Engineer: The target is cytochrome c from Alphaproteobacteria: MLKLHLRTVPVGASLLCAAIAQAQPAAPAPENAPFEVEQVFAGTCGFCHSDGGRAAGKGPQLMNSPRDDDFLRNRIKLGKQGAMPAFDGAFTDAQIDLIVKYIRALKPREG

The starting minibinder is: SLMEYVHVRLDTEELTERVVERMERTIRRDFGGDPTVRVALRFVRDTLAYRQAGGTPEPARADQ

Co-folded model of the target and the binder:
């Protein structure tokens, strides 16, 4: 009364399975993107905010602005009717933050 | 630059629908790949509407 149970099922397991998904190759946007904030400011903002933002022109001087960062972000995003364009469609929030950081870093030219 | 073109024309032109249509064609033609093209087109149209409603251009100096 021998029962044959020749069911040696090898675990034909594909061994390299799910660990690959844990590699986290999710690279963010390439850092080589040429958003050079100083050049962007000069080309986008500098006609109205003169001398890289150090002097007034058609818009106010931005160096030593008394406005807080939330005000500066919102002004760049939403503009001012009849005076300043709204840039919320052209710059990401991260890029707007870089512009605000540039404004806060402005120093007088020595001279 | 695109922003210089827009602001110079808005400051020196009496805005009419015809002037704005010409500006829009110039902006699309000369700056079609610029990331601020849509900003410029919107601003030109909004400025026309603002002035037609009785708004006057003000220097933004005090407002920042």
């Amino acid at each position: 009364m021998l029962k044959l149970h020749l069911r040696t099922v090898p675990v034909g397991a594909s061994l390299l399975c799910a660990a690959i998904a844990q590699a986290q190759p999710a690279a963010p946007a390439p850092e080589n993107a040429p958003f050079e904030v100083e050049q962007v400011f000069a080309g986008t903002c500098g006609f109205c905010h003169s001398d890289g933002g150090r002097a007034a022109g058609k818009g106010p001087q931005l160096m030593n602005s008394p406005r807080d960062d939330d005000f500066l972000r919102n002004r760049i995003k939403l503009g001012k009717q009849g005076a300043m364009p709204a840039f919320d469609g052209a710059f990401t929030d991260a890029q707007i933050d870089l512009i605000v950081k540039y404004i806060r870093a402005l120093k007088p030219r020595e001279g | 630059s695109l922003m210089e073109y827009v602001h110079v024309r808005l400051d020196t032109e009496e805005l009419t629908e015809r002037v704005v249509e010409r500006m829009e064609r110039t902006i699309r033609r000369d700056f079609g790949g610029d990331p601020t093209v849509r900003v410029a087109l919107r601003f030109v149209r909004d400025t026309l509407a603002y002035r037609q409603a009785g708004g006057t251009p003000e220097p933004a100096r005090a407002d920042q």

Analyst: All structures and binding changes here are computed predictions, unconfirmed by measurement.

Engineer: If H7F were made in the binder, would binding suffer?

Analyst: No, predicted binding improves. His7 rests against the target's Phe47, Cys48 and Pro85. Phenylalanine keeps those contacts and adds target Lys58, while binder Asp63 gains a backbone hydrogen bond to target Arg67. A less polar ring probably suits this largely hydrophobic patch. This mutant becomes the incumbent.

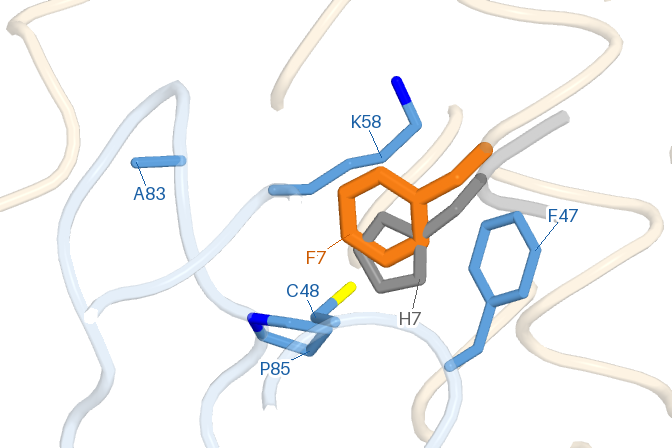
H7F, with the old side chain gray, the new one orange, and target Phe47, Cys48, Lys58 and Pro85 blue. Dashes in these pictures mark polar contacts in a single prediction; a bond that most other predictions lack is treated as absent in the text.

Engineer: Can I add F43H without worrying about losing binding?

Analyst: No, binding is expected to drop. Phe43 covers the target's Ala83, Met84 and Pro85, whereas histidine reaches only Pro85. The smaller, more polar ring seems a poorer cover for this nonpolar stretch of loop. Phe43 stays.

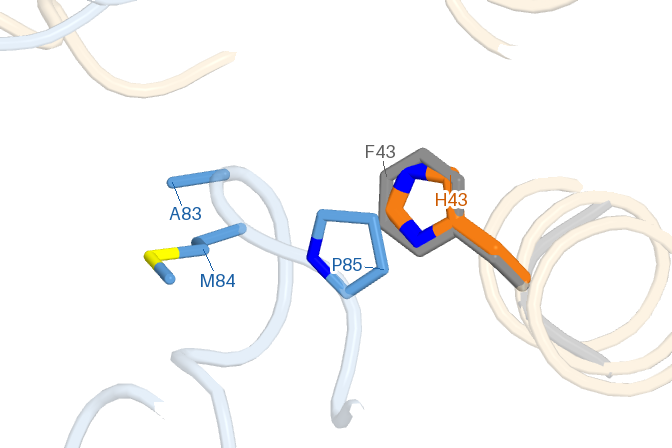
F43H beside target Ala83, Met84 and Pro85.

Engineer: Does E4V disrupt association with the target?

Analyst: Yes, predicted association is severely disrupted, so Glu4 stays. Both side chains touch target Phe47. Elsewhere, binder Ser1 gains a hydrogen bond to the target's Gly43 backbone, but binder Phe7 loses target Lys58, and binder Arg61 approaches the similarly charged target Lys80. Valine's low helix propensity may unsettle the first helix.

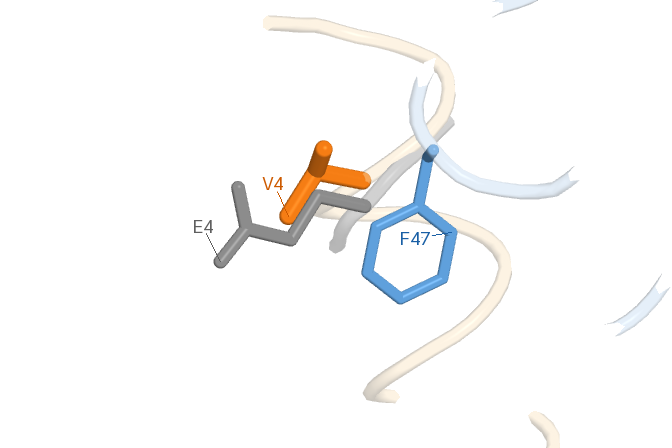
E4V beside target Phe47.

Engineer: What's the verdict on R42E/F43I?

Analyst: Very unfavourable, with much weaker predicted binding, so neither is kept. The mutant has no reliable modelled placement. Isoleucine removes the ring covering target Ala83 to Pro85, and glutamate could repel target Asp88, which Arg42 only grazes, but their effects cannot be separated.

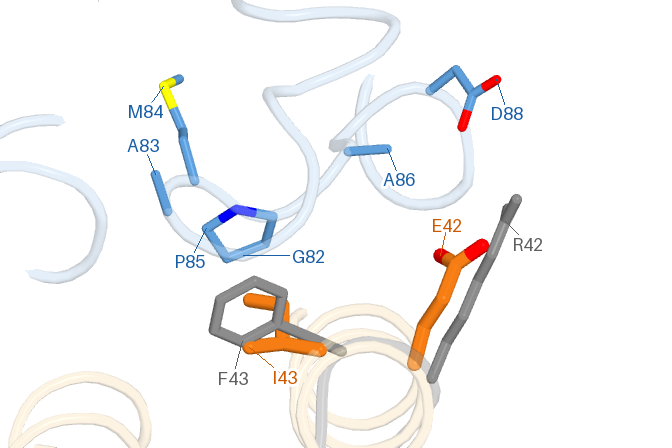
R42E/F43I overlaid on the earlier pose, with target Gly82 to Ala86 and Asp88.

Engineer: Is F7V/R42A harmful or helpful to the complex?

Analyst: Harmful, by prediction, and the incumbent stands. Val7 keeps the target's Phe47, Cys48 and Lys58 but misses Pro85, while Ala42 makes no consistent contact. Binder Met3 also loses target Phe87, and the salt bridge from binder Glu58 to target Lys80 disappears. Valine may be too short to span the patch, though either substitution could contribute.

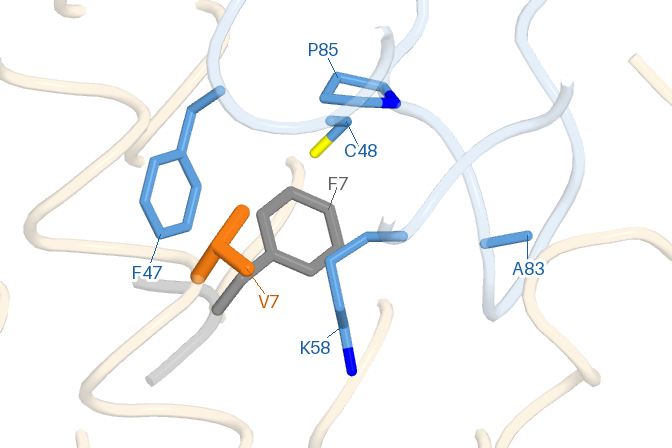
F7V among target Phe47, Cys48, Lys58 and Pro85.

Engineer: If Y50S were made, would binding suffer?

Analyst: Yes, modelled binding suffers. Tyr50 lies against the target's Gln81 and Gly82. Serine trades that packing for a hydrogen bond to Gln81, which apparently cannot replace a broad ring resting on the loop. Tyr50 stays.

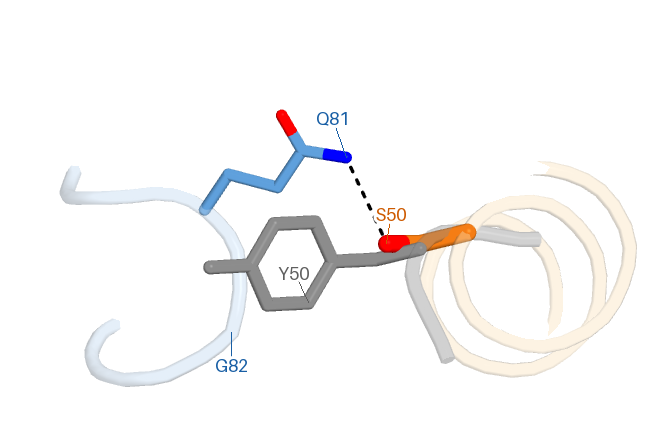
Y50S beside target Gln81 and Gly82.

Engineer: Can I order F43R/D63V without risking binding?

Analyst: No, expect a steep drop, with no dependable docked structure. Arginine puts a charge where Phe43 meets nonpolar target residues, and valine replaces the aspartate that hydrogen-bonds to target Arg67. Burying a charge is a plausible cost, but it isn't isolated here. Neither is kept.

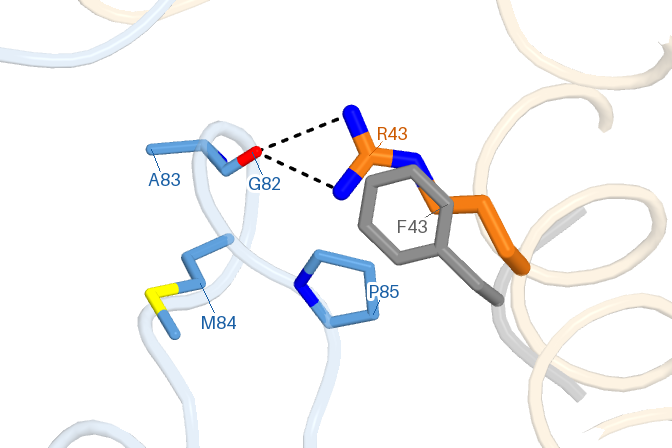
F43R with target Gly82 to Pro85.

Engineer: Does D11I/Q64M disrupt association?

Analyst: Yes, computed association weakens, so both are dropped. Ile11 still touches target Lys58 but cannot form Asp11's salt bridge. Gln64 only skims the target, whereas Met64 nestles against its Pro60, Leu62, Arg75 and Met84 and makes a backbone hydrogen bond to its Ser65. Extra packing at the tail may fail to repay the lost charge pair.

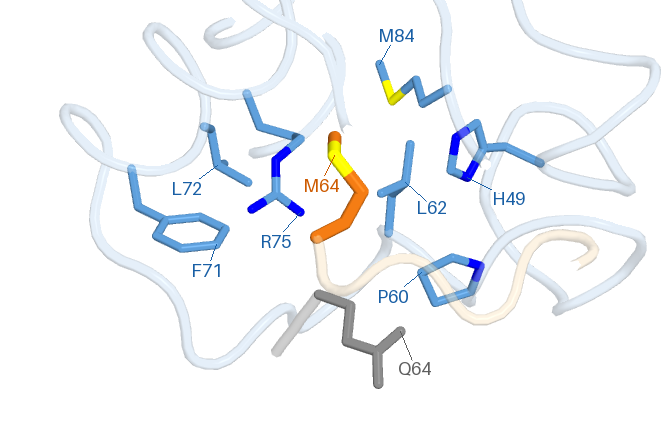
Q64M among target Pro60, Leu62, Arg75 and Met84.

Engineer: What's the verdict on D63N?

Analyst: Neutral. Predicted binding is about unchanged. Asp63's backbone hydrogen bond to target Arg67 gives way to asparagine packing against target Pro60, suggesting the tail can exchange contacts at little cost. The incumbent keeps Asp63.

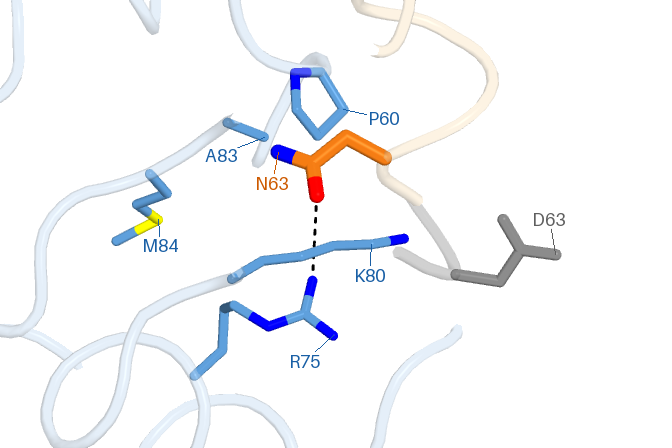
D63N near target Pro60, Arg75 and Lys80.

Engineer: Is F43W/Y50H harmful or helpful?

Analyst: Harmful in the model, so neither carries forward. Trp43 keeps phenylalanine's contacts and adds target Gly82, while His50 loses Gly82 and holds only target Gln81. The cost could come from tryptophan's bulk, histidine's reduced coverage, or both.

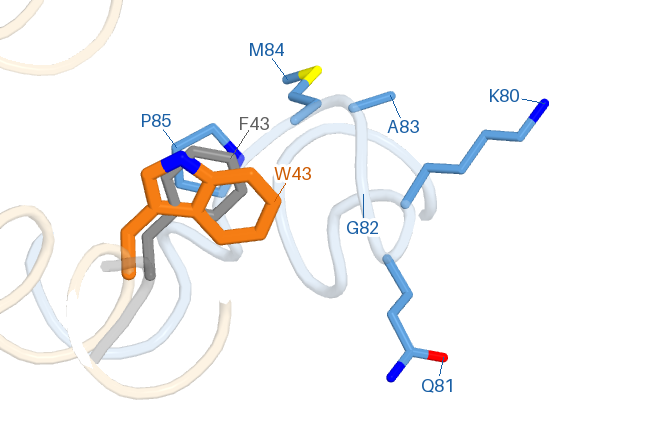
F43W along target Lys80 to Pro85.

Engineer: If F43Q were made, would binding suffer?

Analyst: Yes, predicted binding suffers badly. Of Phe43's target partners, glutamine retains only Pro85. Binder Met3 also loses target Phe87, and binder Phe7 loses target Cys48. As with histidine, a polar replacement seems unable to cover this surface. Phe43 stays.

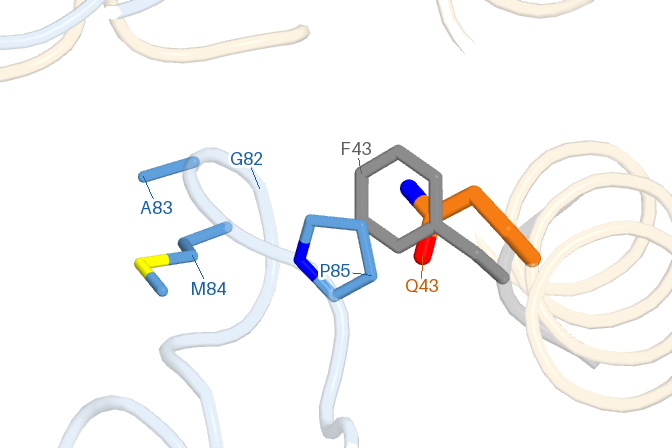
F43Q with target Gly82 to Pro85.

Engineer: Can I order F43P/Q64N without losing binding?

Analyst: No, binding is expected to fall sharply, and the mutant cannot be placed with confidence. Proline removes Phe43's ring and may distort the binder's third helix, while asparagine shortens a tail residue that hardly meets the target. Proline is the likelier cause, though that is inference. Both are discarded.

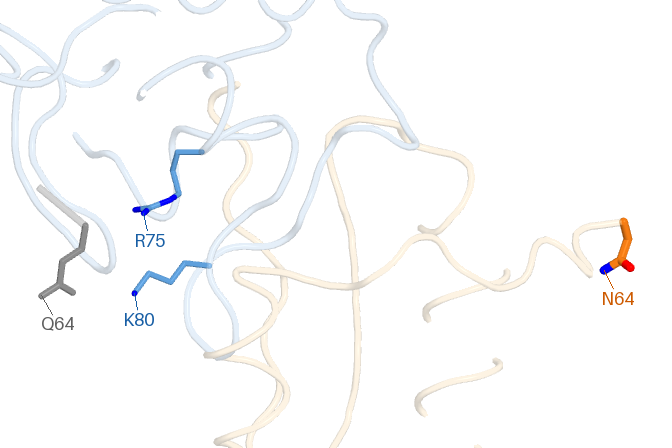
Q64N overlaid on the earlier pose, near target Arg75 and Lys80.

Engineer: Does E4M/V39W disrupt association?

Analyst: Yes, severely in the prediction, leaving no trustworthy arrangement to inspect. In the incumbent, Glu4 touches target Phe47, and Val39 fits against target Pro85 and Phe87. Tryptophan might be too large there, but losing Glu4 could also matter. The incumbent stands.

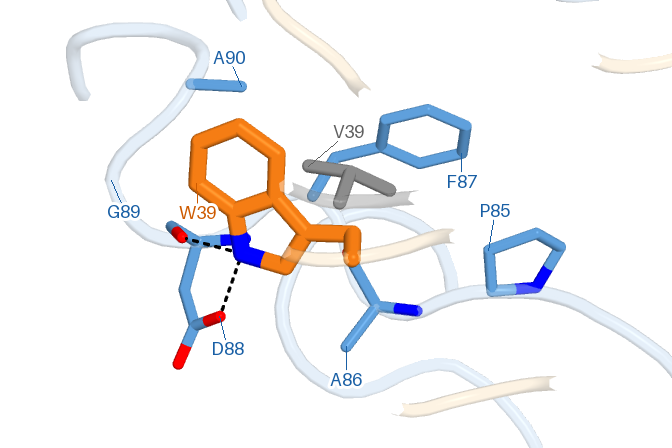
V39W beside target Pro85 to Ala90.

Engineer: What's the verdict on E4F/F43Y?

Analyst: Unfavourable, with weaker computed binding. Phe4 meets target Phe47 as glutamate does, and Tyr43 keeps target Met84 and Pro85 but loses Ala83. Binder Phe7 also loses target Cys48 and Lys58. The new ring or the added hydroxyl may shift the fit, and neither substitution is kept.

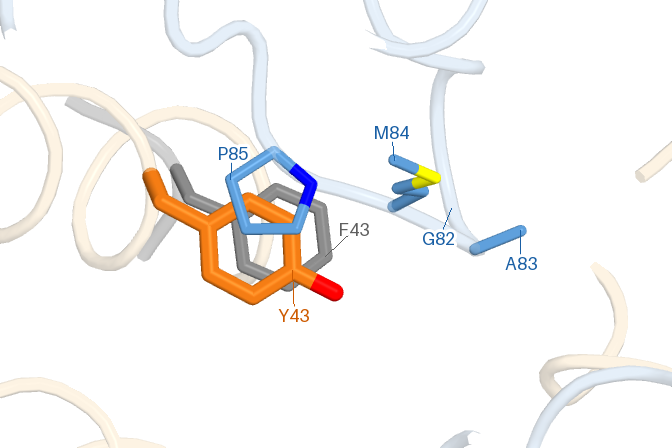
F43Y with target Gly82 to Pro85.

Engineer: Is S1K harmful or helpful?

Analyst: Very harmful, by prediction, so Ser1 stays. Serine and lysine both merely brush target Gly43. Binder Glu58 loses its salt bridge to target Lys80, but the contacts don't explain so large a drop.

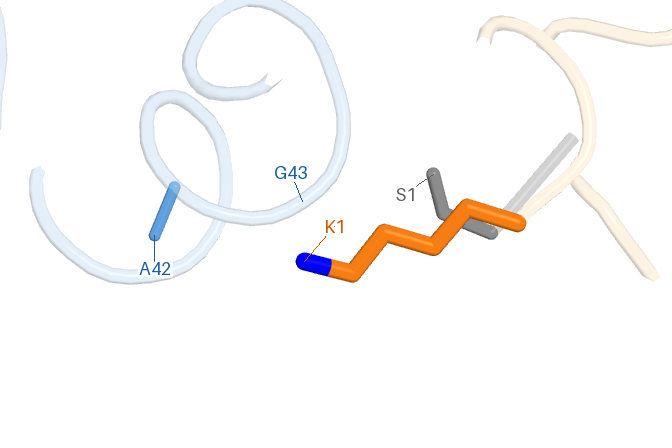
S1K near target Ala42 and Gly43.

Engineer: If A40L/P59E were made, would binding suffer?

Analyst: No, predicted binding improves greatly, and this mutant becomes the incumbent. Neither Ala40 nor Pro59 has a consistent target contact, and Leu40 and Glu59 only graze target Pro85 and Lys80, respectively. Elsewhere, binder Phe43 and Thr47 gain packing against target Gly82, and binder Asp46 gains a backbone hydrogen bond to target Gln81. Binder Thr36 loses target Phe87, and binder Glu58 loses its salt bridge. The benefit may be indirect, with the third helix settling better along the target loop, and neither substitution can be credited alone.

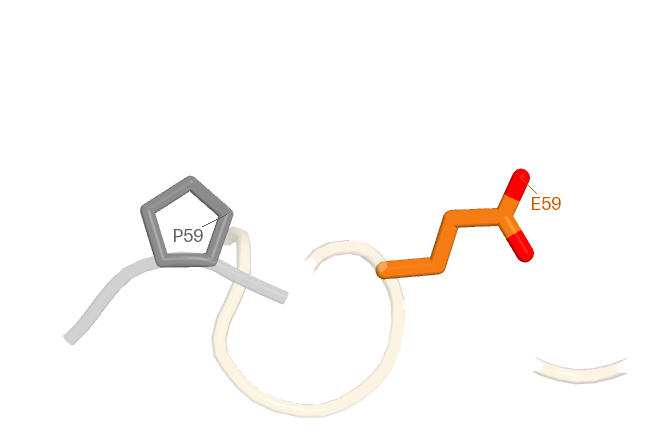
P59E, with the old binder overlaid on the new pose and no target residue close enough to draw.

Engineer: Can I add F43W/T47L without worrying about binding?

Analyst: No, modelled binding drops sharply, so both are rejected. Trp43 still covers target Gly82 to Pro85, and Leu47 touches Gly82 as threonine does. However, binder Asp46 loses its hydrogen bond to target Gln81, and binder Met3 loses target Phe87. The added bulk may push the helices out of position.

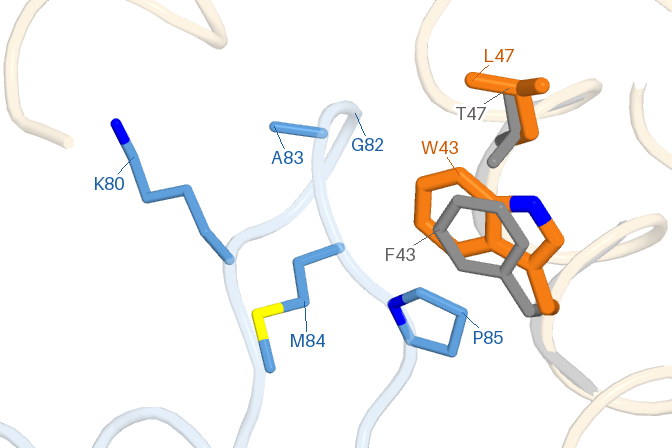
F43W/T47L beside target Lys80 and Gly82 to Pro85.

Engineer: Which design is best overall?

Analyst: H7F/A40L/P59E, which has a confidently modelled interface and is predicted to bind far better than the start: SLMEYVFVRLDTEELTERVVERMERTIRRDFGGDPTVRVLLRFVRDTLAYRQAGGTPEEARADQ

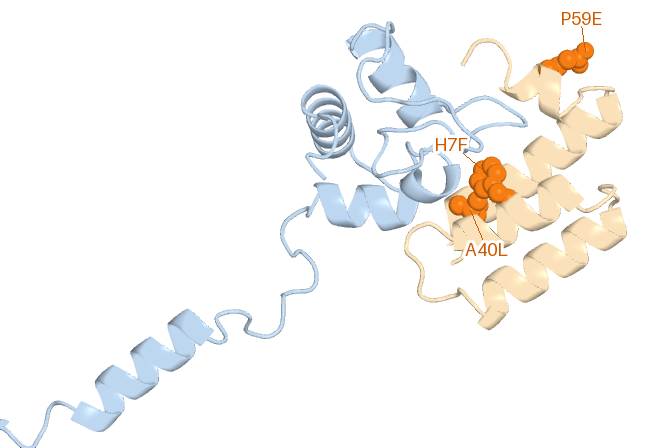
The final complex, with the target pale blue, the binder pale orange and the H7F/A40L/P59E side chains as orange spheres.

Engineer: What does this target want from a binder?

Analyst: The predictions favour phenylalanine at binder position 7, spanning target Phe47, Cys48, Lys58 and Pro85, and at 43, covering target Gly82 to Pro85. They also favour Tyr50's ring against target Gln81 and Gly82, and the binder pair Leu40 and Glu59. Around these, the best model has binder Met3 and Val39 making hydrophobic contact with target Phe87, and salt bridges from binder Asp11 to target Lys58 and binder Arg42 to target Asp88, although no mutant isolates their contributions.

On the binder, the predictions argue against polar replacements at 43, serine at 50, valine at 4 and lysine at 1. Larger rings at 43 also fare worse, though they appear only alongside other substitutions. Position 63 tolerates asparagine, and extra tail contacts are no assurance of better predicted binding.